# Reshaping a minibinder against a DUF4174 domain

The surface this binder covers belongs to a DUF4174 domain-containing protein from Flavobacteriaceae. It is formed by two helical stretches and their adjoining loops, and it mixes exposed hydrophobic side chains with several acidic ones. The binder, 84 residues long, lays its first two helices across it. All structures and outcomes here come from computation, and none has been measured in an experiment.

Target sequence: MRQRLLLIIVFLLMNSMLQAQDLKDFRWKNRILLIMEPEGDLTKGKDQIELFSVYEQEMTERDLIIFVYDGKTMRDKTMKKLSSNVQNIPYKNFQGLILIGKDGGVKFKEGFTIDPMLIFEIIDSMPMRQSEIKNTP

Starting binder sequence: NILERLERLLKLAERSSSPSFKRIVKRIFIRRVRRIRERAGDEEDREIAEEWLEAMEAADDPVEAARLYLEFFREYGPELFHFA

Structure prediction before any mutation:
């Protein structure tokens, strides 16, 4: 009985590691910056990530996270795979940046390469962000 | 704190083996100075931004253009850069 329970626990843990993630899992938690480079080499995407690397505090303050799409796989900013089955990728042939608000709406869509400060300005212009600032202790 | 981030970005550009990354940093900084020029409250501020913009655009080395931007920020940051 103990060996069967342990195998069930390991199986469940392995299945949870294989569970597909969806962008909607971040709804009402994070703003998402999608870096889209569907032709696959991620040269421009990596340059864009490197620009953001000096603004970690500004990203955290805005609950902003980066995902990178190469036309096949969604990855985090460290290039670790999230899932091969990410659903609801907007404009999947687009080359550039897509900003998704906490409500799941596309707020910004432009080609490479974007000054990170412009992204923060766009977020700060939104009513939800302005409400967050007023309610910060 | 803003100056610290600019210094970190300059160091990234200086250390990068990517010529494209260096050119991107130059382009971003040039666009920032162009926005400062457009938003300038008077002609003196506009002329200052124009002089620095011309120097940055003339720099053959993109990293030198980035160094000029940091000098511009250090000299005129409180007056011309509306930093949030």
């Amino acid at each position: 009985m103990r060996q069967r329970l342990l195998l069930i626990i390991v199986f469940l843990l392995m299945n949870s590691m294989l569970q597909a993630q969806d962008l909607k899992d971040f709804r009402w938690k994070n703003r998402i910056l999608l870096i889209m480079e569907p032709e696959g080499d991620l040269t421009k995407g990596k340059d864009q990530i490197e620009l953001f690397s000096v603004y970690e505090q500004e990203m955290t303050e805005r609950d902003l996270i980066i995902f990178v799409y190469d036309g096949k796989t969604m990855r985090d900013k460290t290039m670790k795979k999230l899932s091969s089955n990410v659903q609801n990728i907007p404009y999947k042939n687009f080359q550039g940046l897509i900003l998704i608000g906490k409500d799941g709406g596309v707020k910004f869509k432009e080609g490479f390469t974007i000054d990170p400060m412009l992204i923060f300005e766009i977020i700060d212009s939104m009513p939800m962000r302005q409400s967050e600032i007023k309610n910060t202790p | 704190n803003i100056l610290e981030r600019l210094e970190r970005l300059l160091k990234l550009a200086e250390r990068s083996s990517s010529p494209s990354f260096k050119r991107i940093v130059k382009r971003i900084f040039i666009r920032r100075v162009r926005r400062i020029r457009e938003r300038a409250g008077d002609e003196e501020d506009r002329e200052i931004a124009e002089e620095w913009l011309e120097a940055m655009e003339a720099a053959d080395d993109p990293v030198e253009a980035a160094r000029l931007y940091l000098e511009f920020f250090r000299e005129y940051g409180p007056e011309l850069f509306h930093f949030a």

In the starting model, binder helix 1 lies along the target from S53 to E58. Helix 2 runs from target D47, past L51, to D115 and E121. Each round makes one or two swaps in the parent sequence, meaning the best design so far, and is compared with that parent. Swaps always refer to binder positions.

## Round 1: E47R/P78E

E47R/P78E comes out behind in the prediction, so the parent stays. The two positions sit in binder helices 3 and 4, and neither holds a steady target contact before or after. Elsewhere, binder S20 loses its hydrogen bond to target D47, and binder I24 stops packing against target L51. The swaps may act indirectly through the binder's fold, but the contacts do not show how.

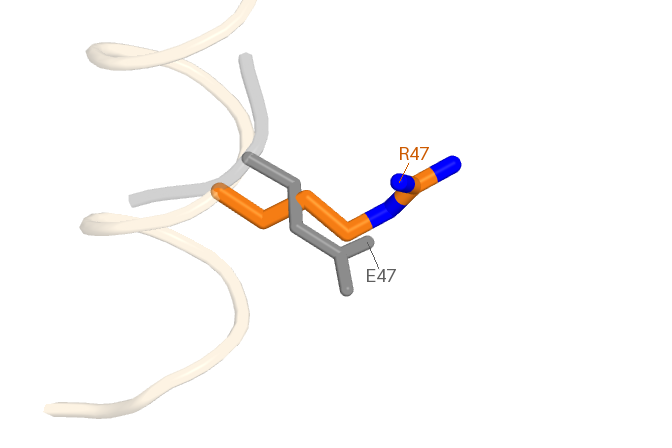
Close-up of E47R, with the old side chain gray and the new one orange; target residues, blue in these close-ups, are too distant to appear here. The close-ups each come from a single predicted structure, whose polar contacts are dashed; the text goes by what most predictions agree on, which may be fewer bonds.

## Round 2: R8Q/L12K

With R8Q/L12K, both in helix 1, the modelled interaction gets stronger. Q8 keeps the arginine's packing against target V54 but gives up its hydrogen bond to the backbone of S53. L12 only grazed the target, whereas K12 packs against E50 and V54, forms a salt bridge with E50 and hydrogen-bonds to S53. Binder R5 and R31 also gain hydrogen bonds, to the backbones of target V54 and T113 respectively.

Lysine plausibly suits this spot because its hydrocarbon stem can rest on valine while its charged tip reaches an acid. The two swaps arrive together, however, so neither can take sole credit. Both enter the parent sequence.

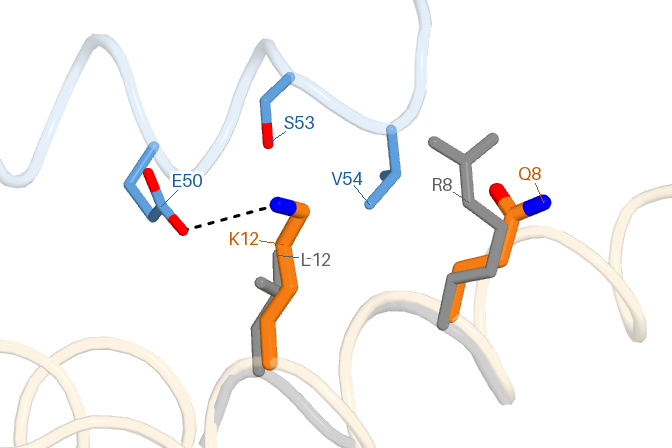
Close-up of L12K and R8Q with target E50, S53 and V54.

## Round 3: L9A

The calculation strongly disfavors L9A, and it is dropped. In helix 1, leucine packs against target V54, which alanine scarcely reaches. The hydrogen bonds from binder S20 to target D47 and from binder R31 to target T113 also vanish. Removing this hydrophobic support may loosen the seating of both helices.

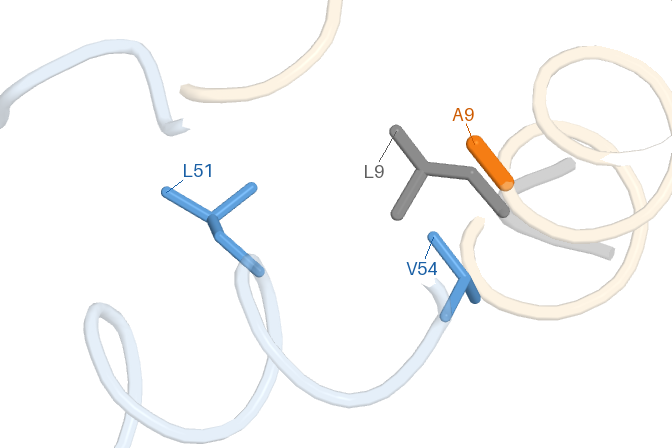
Close-up of L9A with target L51 and V54.

## Round 4: L9Y/S18E

L9Y/S18E falls far behind the parent in the prediction and is set aside. The variant has no reliable docked position, so its contacts cannot be read. In the parent, L9 rests on target V54, and S18, in a binder loop, just brushes target D47. Tyrosine may be too bulky, or glutamate may repel the nearby acid; this pair cannot separate the two possibilities.

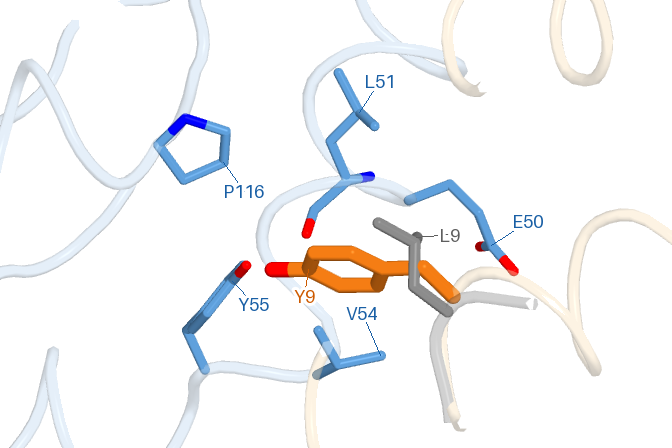
Close-up of L9Y, with the variant overlaid on the parent's pose, beside target E50, L51, V54, Y55 and P116.

## Round 5: R5M/I28L

R5M/I28L is expected to hurt badly, leaving the parent in place. The model cannot dock this variant with confidence. In the parent's helix 1, R5 packs against target Y55 and E58, forms a salt bridge with E58, and hydrogen-bonds to Q57 and the V54 backbone. Methionine cannot reproduce that polar network. In helix 2, I28 packs against target L51 and D115, and leucine's different branching could also matter.

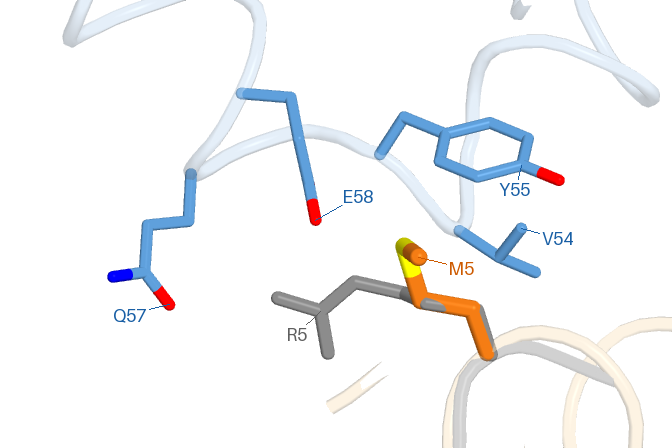
Close-up of R5M, with the variant overlaid on the parent's pose, beside target V54, Y55, Q57 and E58.

## Round 6: R32M

The modelled interaction gets weaker with R32M, which is not kept. From helix 2, arginine hydrogen-bonds to target Y55 and pairs with the charge of D115. Methionine does neither, and packs against target V54 as the binder takes up a different pose. This suggests that the arginine helps fix the binder's orientation.

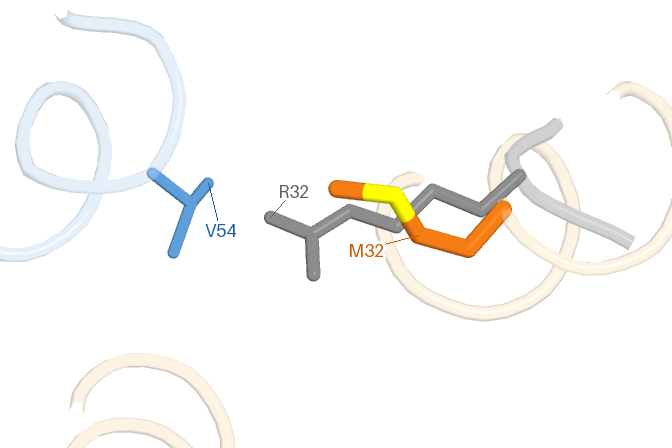
Close-up of R32M, with the old binder overlaid on the new pose, beside target V54.

## Round 7: R5L

R5L is heavily disfavored by the calculation, and the parent stands. No dependable pose emerges, and this time the swap at position 5 is alone responsible. Leucine offers a hydrophobic surface, but it has no way to replace arginine's bonds to target Q57, E58 and the V54 backbone. Packing alone appears insufficient here.

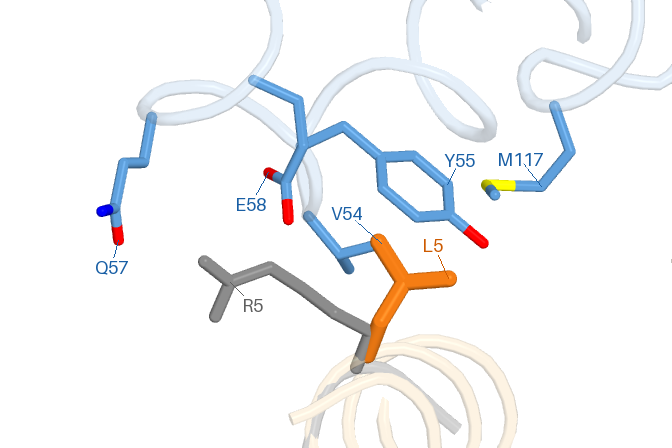
Close-up of R5L, with the variant overlaid on the parent's pose, beside target V54, Y55, Q57, E58 and M117.

## Round 8: S18Y

S18Y lands well behind in the prediction and is discarded. The loop serine makes only glancing contact with target D47, yet with tyrosine there the binder's placement becomes uncertain. Such a faint contact does not explain the loss. Possibly the loop needs a small residue to hold its shape or to sit this close to the target.

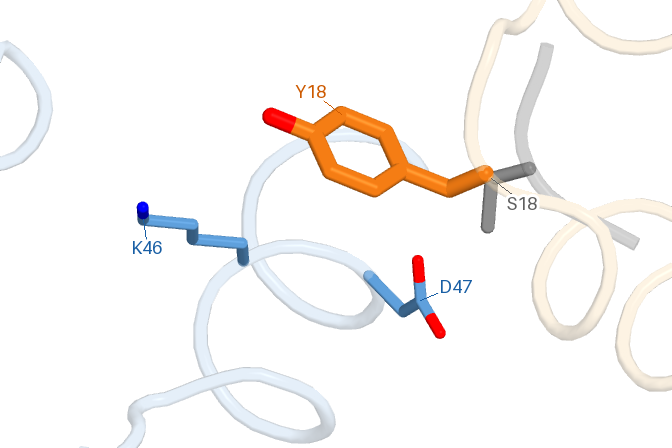
Close-up of S18Y, with the variant overlaid on the parent's pose, beside target K46 and D47.

## Round 9: F21V

With F21V, the modelled interaction gets much weaker, so phenylalanine stays. In the parent, its ring extends from helix 2 across target D47, E50 and L51, while the valine variant yields no trustworthy pose. A short, branched side chain probably cannot cover the same area, and valine is also less comfortable in a helix.

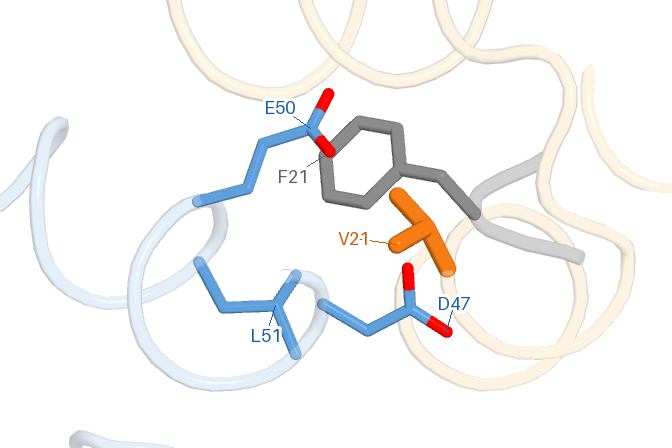
Close-up of F21V with target D47, E50 and L51.

## Round 10: R5K/R35E

The calculation disfavors R5K/R35E, and neither swap is retained. K5 keeps the salt bridge with target E58, the packing on Y55 and the hydrogen bond to the V54 backbone, but loses the Q57 bond and the packing on E58. In helix 2, R35 formed a salt bridge with target E121, whereas the like-charged E35 has no lasting contact. Binder R31 and R32 also lose their hydrogen bonds to target T113 and Y55. Lysine seems a partial substitute for arginine, though its cost cannot be separated from that of the charge reversal.

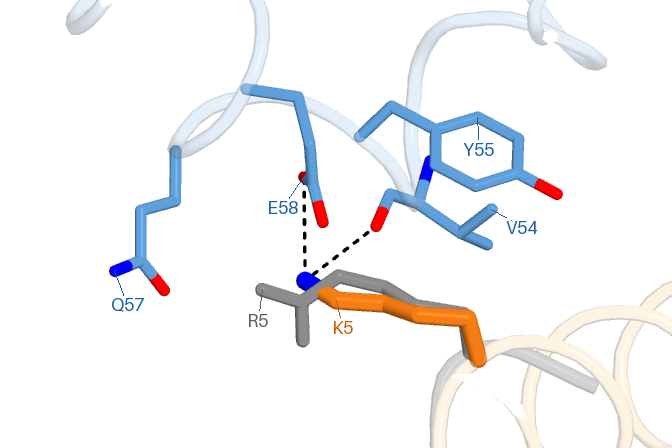
Close-up of R5K with target V54, Y55, Q57 and E58.

## Round 11: R5F/Q8I

R5F/Q8I is expected to do considerable harm and goes no further. The calculation settles on no convincing complex. Both helix 1 positions become hydrophobic: isoleucine might in principle rest on target V54 as Q8 does, but phenylalanine cannot pair with target E58 or donate arginine's hydrogen bonds. The result is consistent with R5L and leaves the effect of Q8I unknown.

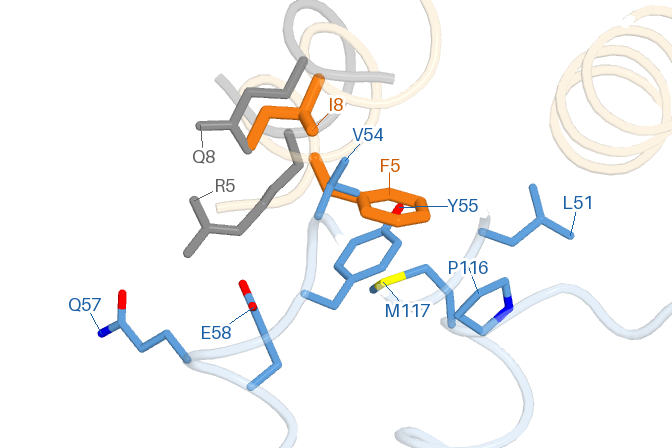
Close-up of R5F and Q8I, with the variant overlaid on the parent's pose, beside target L51, V54, Y55, Q57, E58, P116 and M117.

## Round 12: S18N/R32K

S18N/R32K trails by a wide margin in the prediction, and the parent is unchanged. N18 gains a hydrogen bond to target D47, which serine hardly touched. K32 keeps the salt bridge with target D115 but loses the hydrogen bond to Y55, and binder R31 lets go of the T113 backbone. Arginine's broad tip may be needed to reach two partners at once, although the larger loop residue could share the blame.

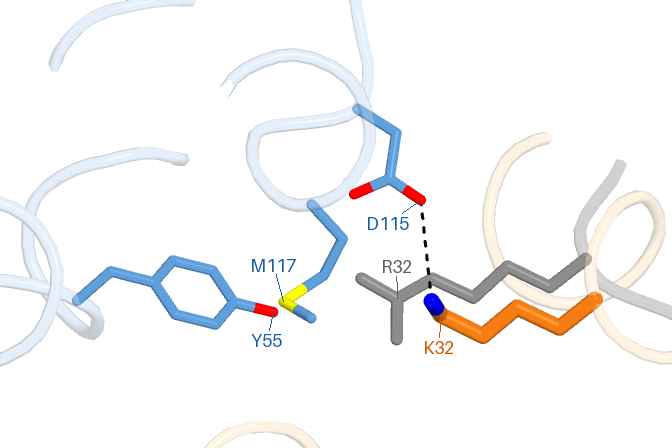
Close-up of R32K with target Y55, D115 and M117.

## Round 13: L9Y/S20N

For L9Y/S20N, the modelled interaction is far weaker, and the pair is rejected. Y9 reaches more of the target than leucine did, packing against L51, V54 and Y55 and hydrogen-bonding to the L51 backbone. In helix 2, meanwhile, N20 loses serine's hydrogen bond to target D47 and is left barely in contact. That loss, or strain from fitting the ring, may outweigh the gains. Extra contacts do not guarantee a better prediction.

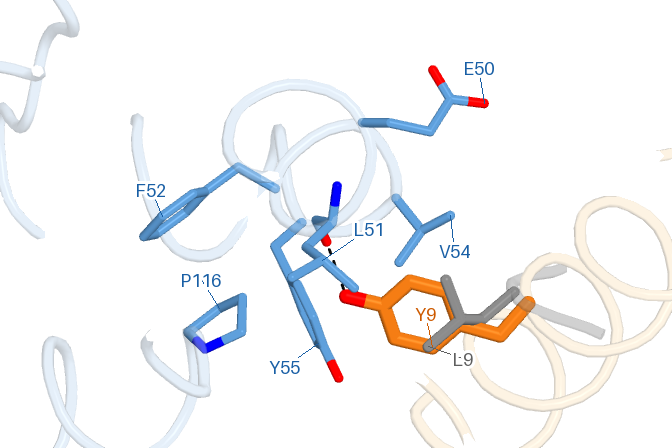
Close-up of L9Y with target E50, L51, F52, V54, Y55 and P116.

## Round 14: R32W

R32W is sharply disfavored by the calculation, so arginine remains. Tryptophan hydrogen-bonds to target D115 and packs against M117, and binder L9 picks up target L51. However, the D115 salt bridge, the Y55 hydrogen bond and binder R31's bond to target T113 all disappear. Methionine, lysine and tryptophan have each lost the Y55 bond, suggesting that arginine's link between Y55 and D115 is hard to replace.

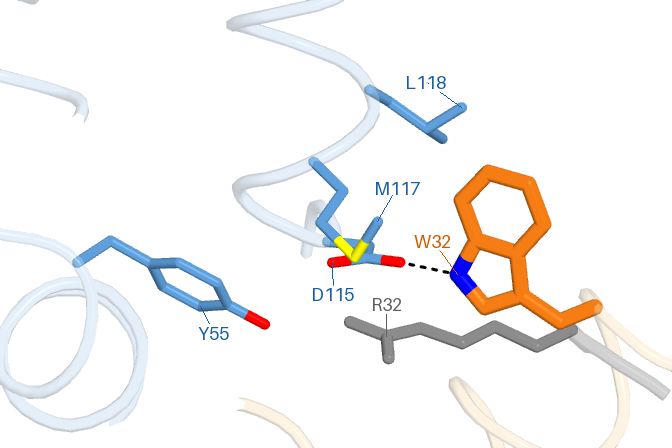
Close-up of R32W with target Y55, D115, M117 and L118.

## Round 15: R5Y/R31L

The prediction puts R5Y/R31L far behind, and the parent carries on. The variant cannot be placed reliably on the target. Tyrosine has a hydroxyl but no positive charge for target E58, and leucine's side chain cannot supply the hydrogen bond that R31 makes from helix 2 to the target T113 backbone. Either loss could contribute.

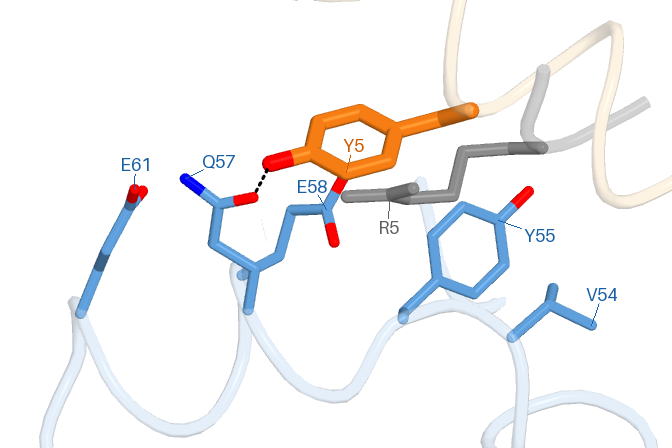
Close-up of R5Y with target V54, Y55, Q57, E58 and E61.

## Round 16: I24A

I24A comes out ahead in the prediction and joins the parent sequence. In helix 2, isoleucine packed against target D47, L51 and T113, while alanine only skims L51 and T113. Binder L9 now packs against target L51 as well as V54. That contact also appeared with R32W, so it is not a full explanation. The smaller side chain may let the helices settle more comfortably, and alanine's preference for helices may help too.

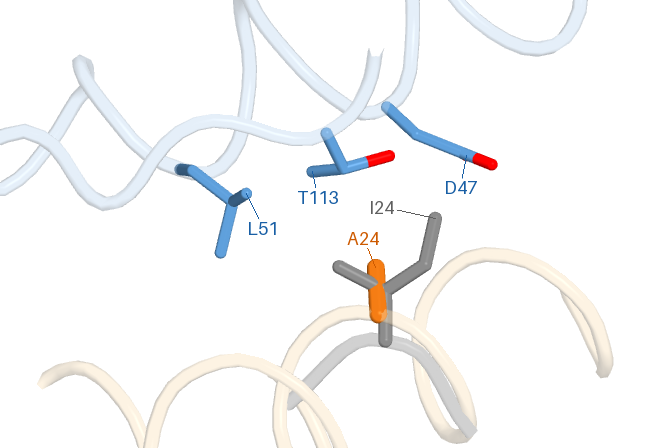
Close-up of I24A with target D47, L51 and T113.

## The resulting design

The best design overall carries R8Q/L12K/I24A. It comes out far ahead of the starting binder in the prediction, and its interface is modelled with confidence.

Final binder sequence: NILERLEQLLKKAERSSSPSFKRAVKRIFIRRVRRIRERAGDEEDREIAEEWLEAMEAADDPVEAARLYLEFFREYGPELFHFA

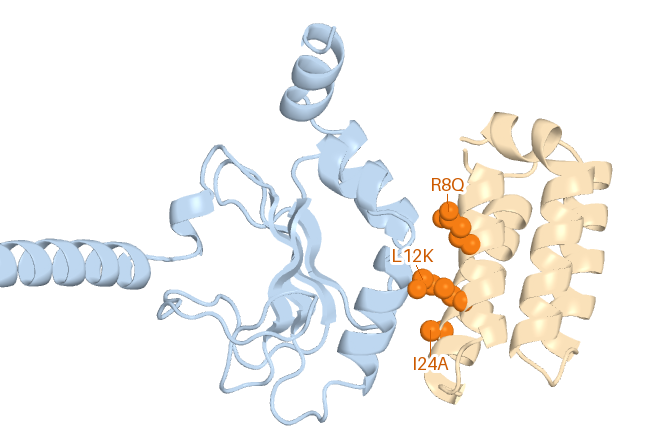
The whole final complex, with the target pale blue, the binder pale orange and the side chains that differ from the start as orange spheres.

## What this target wants from a binder

The predictions favor a hydrophobic center of well-matched size. Binder L9 covers target L51 and V54, F21 spans D47, E50 and L51, and I28 rests on L51 and D115. Shrinking L9 or F21 is expected to hurt, and both variants with tyrosine at position 9 fare poorly. Position 24, by contrast, is favored as alanine over isoleucine.

Around that center, the predictions favor long, positively charged side chains that also donate hydrogen bonds. The clearest cases are binder R5, which engages target V54, Y55, Q57 and E58, and binder R32, which links target Y55 and D115. Binder K12, favored together with Q8, reaches target E50 and S53. R31 and R35 extend the interface to target T113 and E121, though neither is tested alone. Near target D47, the calculation prefers variants that keep the small binder serines S18 and S20.

The changes to avoid, by these predictions, are hydrophobic or aromatic replacements for R5 and R32, added bulk in the loop at position 18, and probably acidic side chains facing the target's own acids.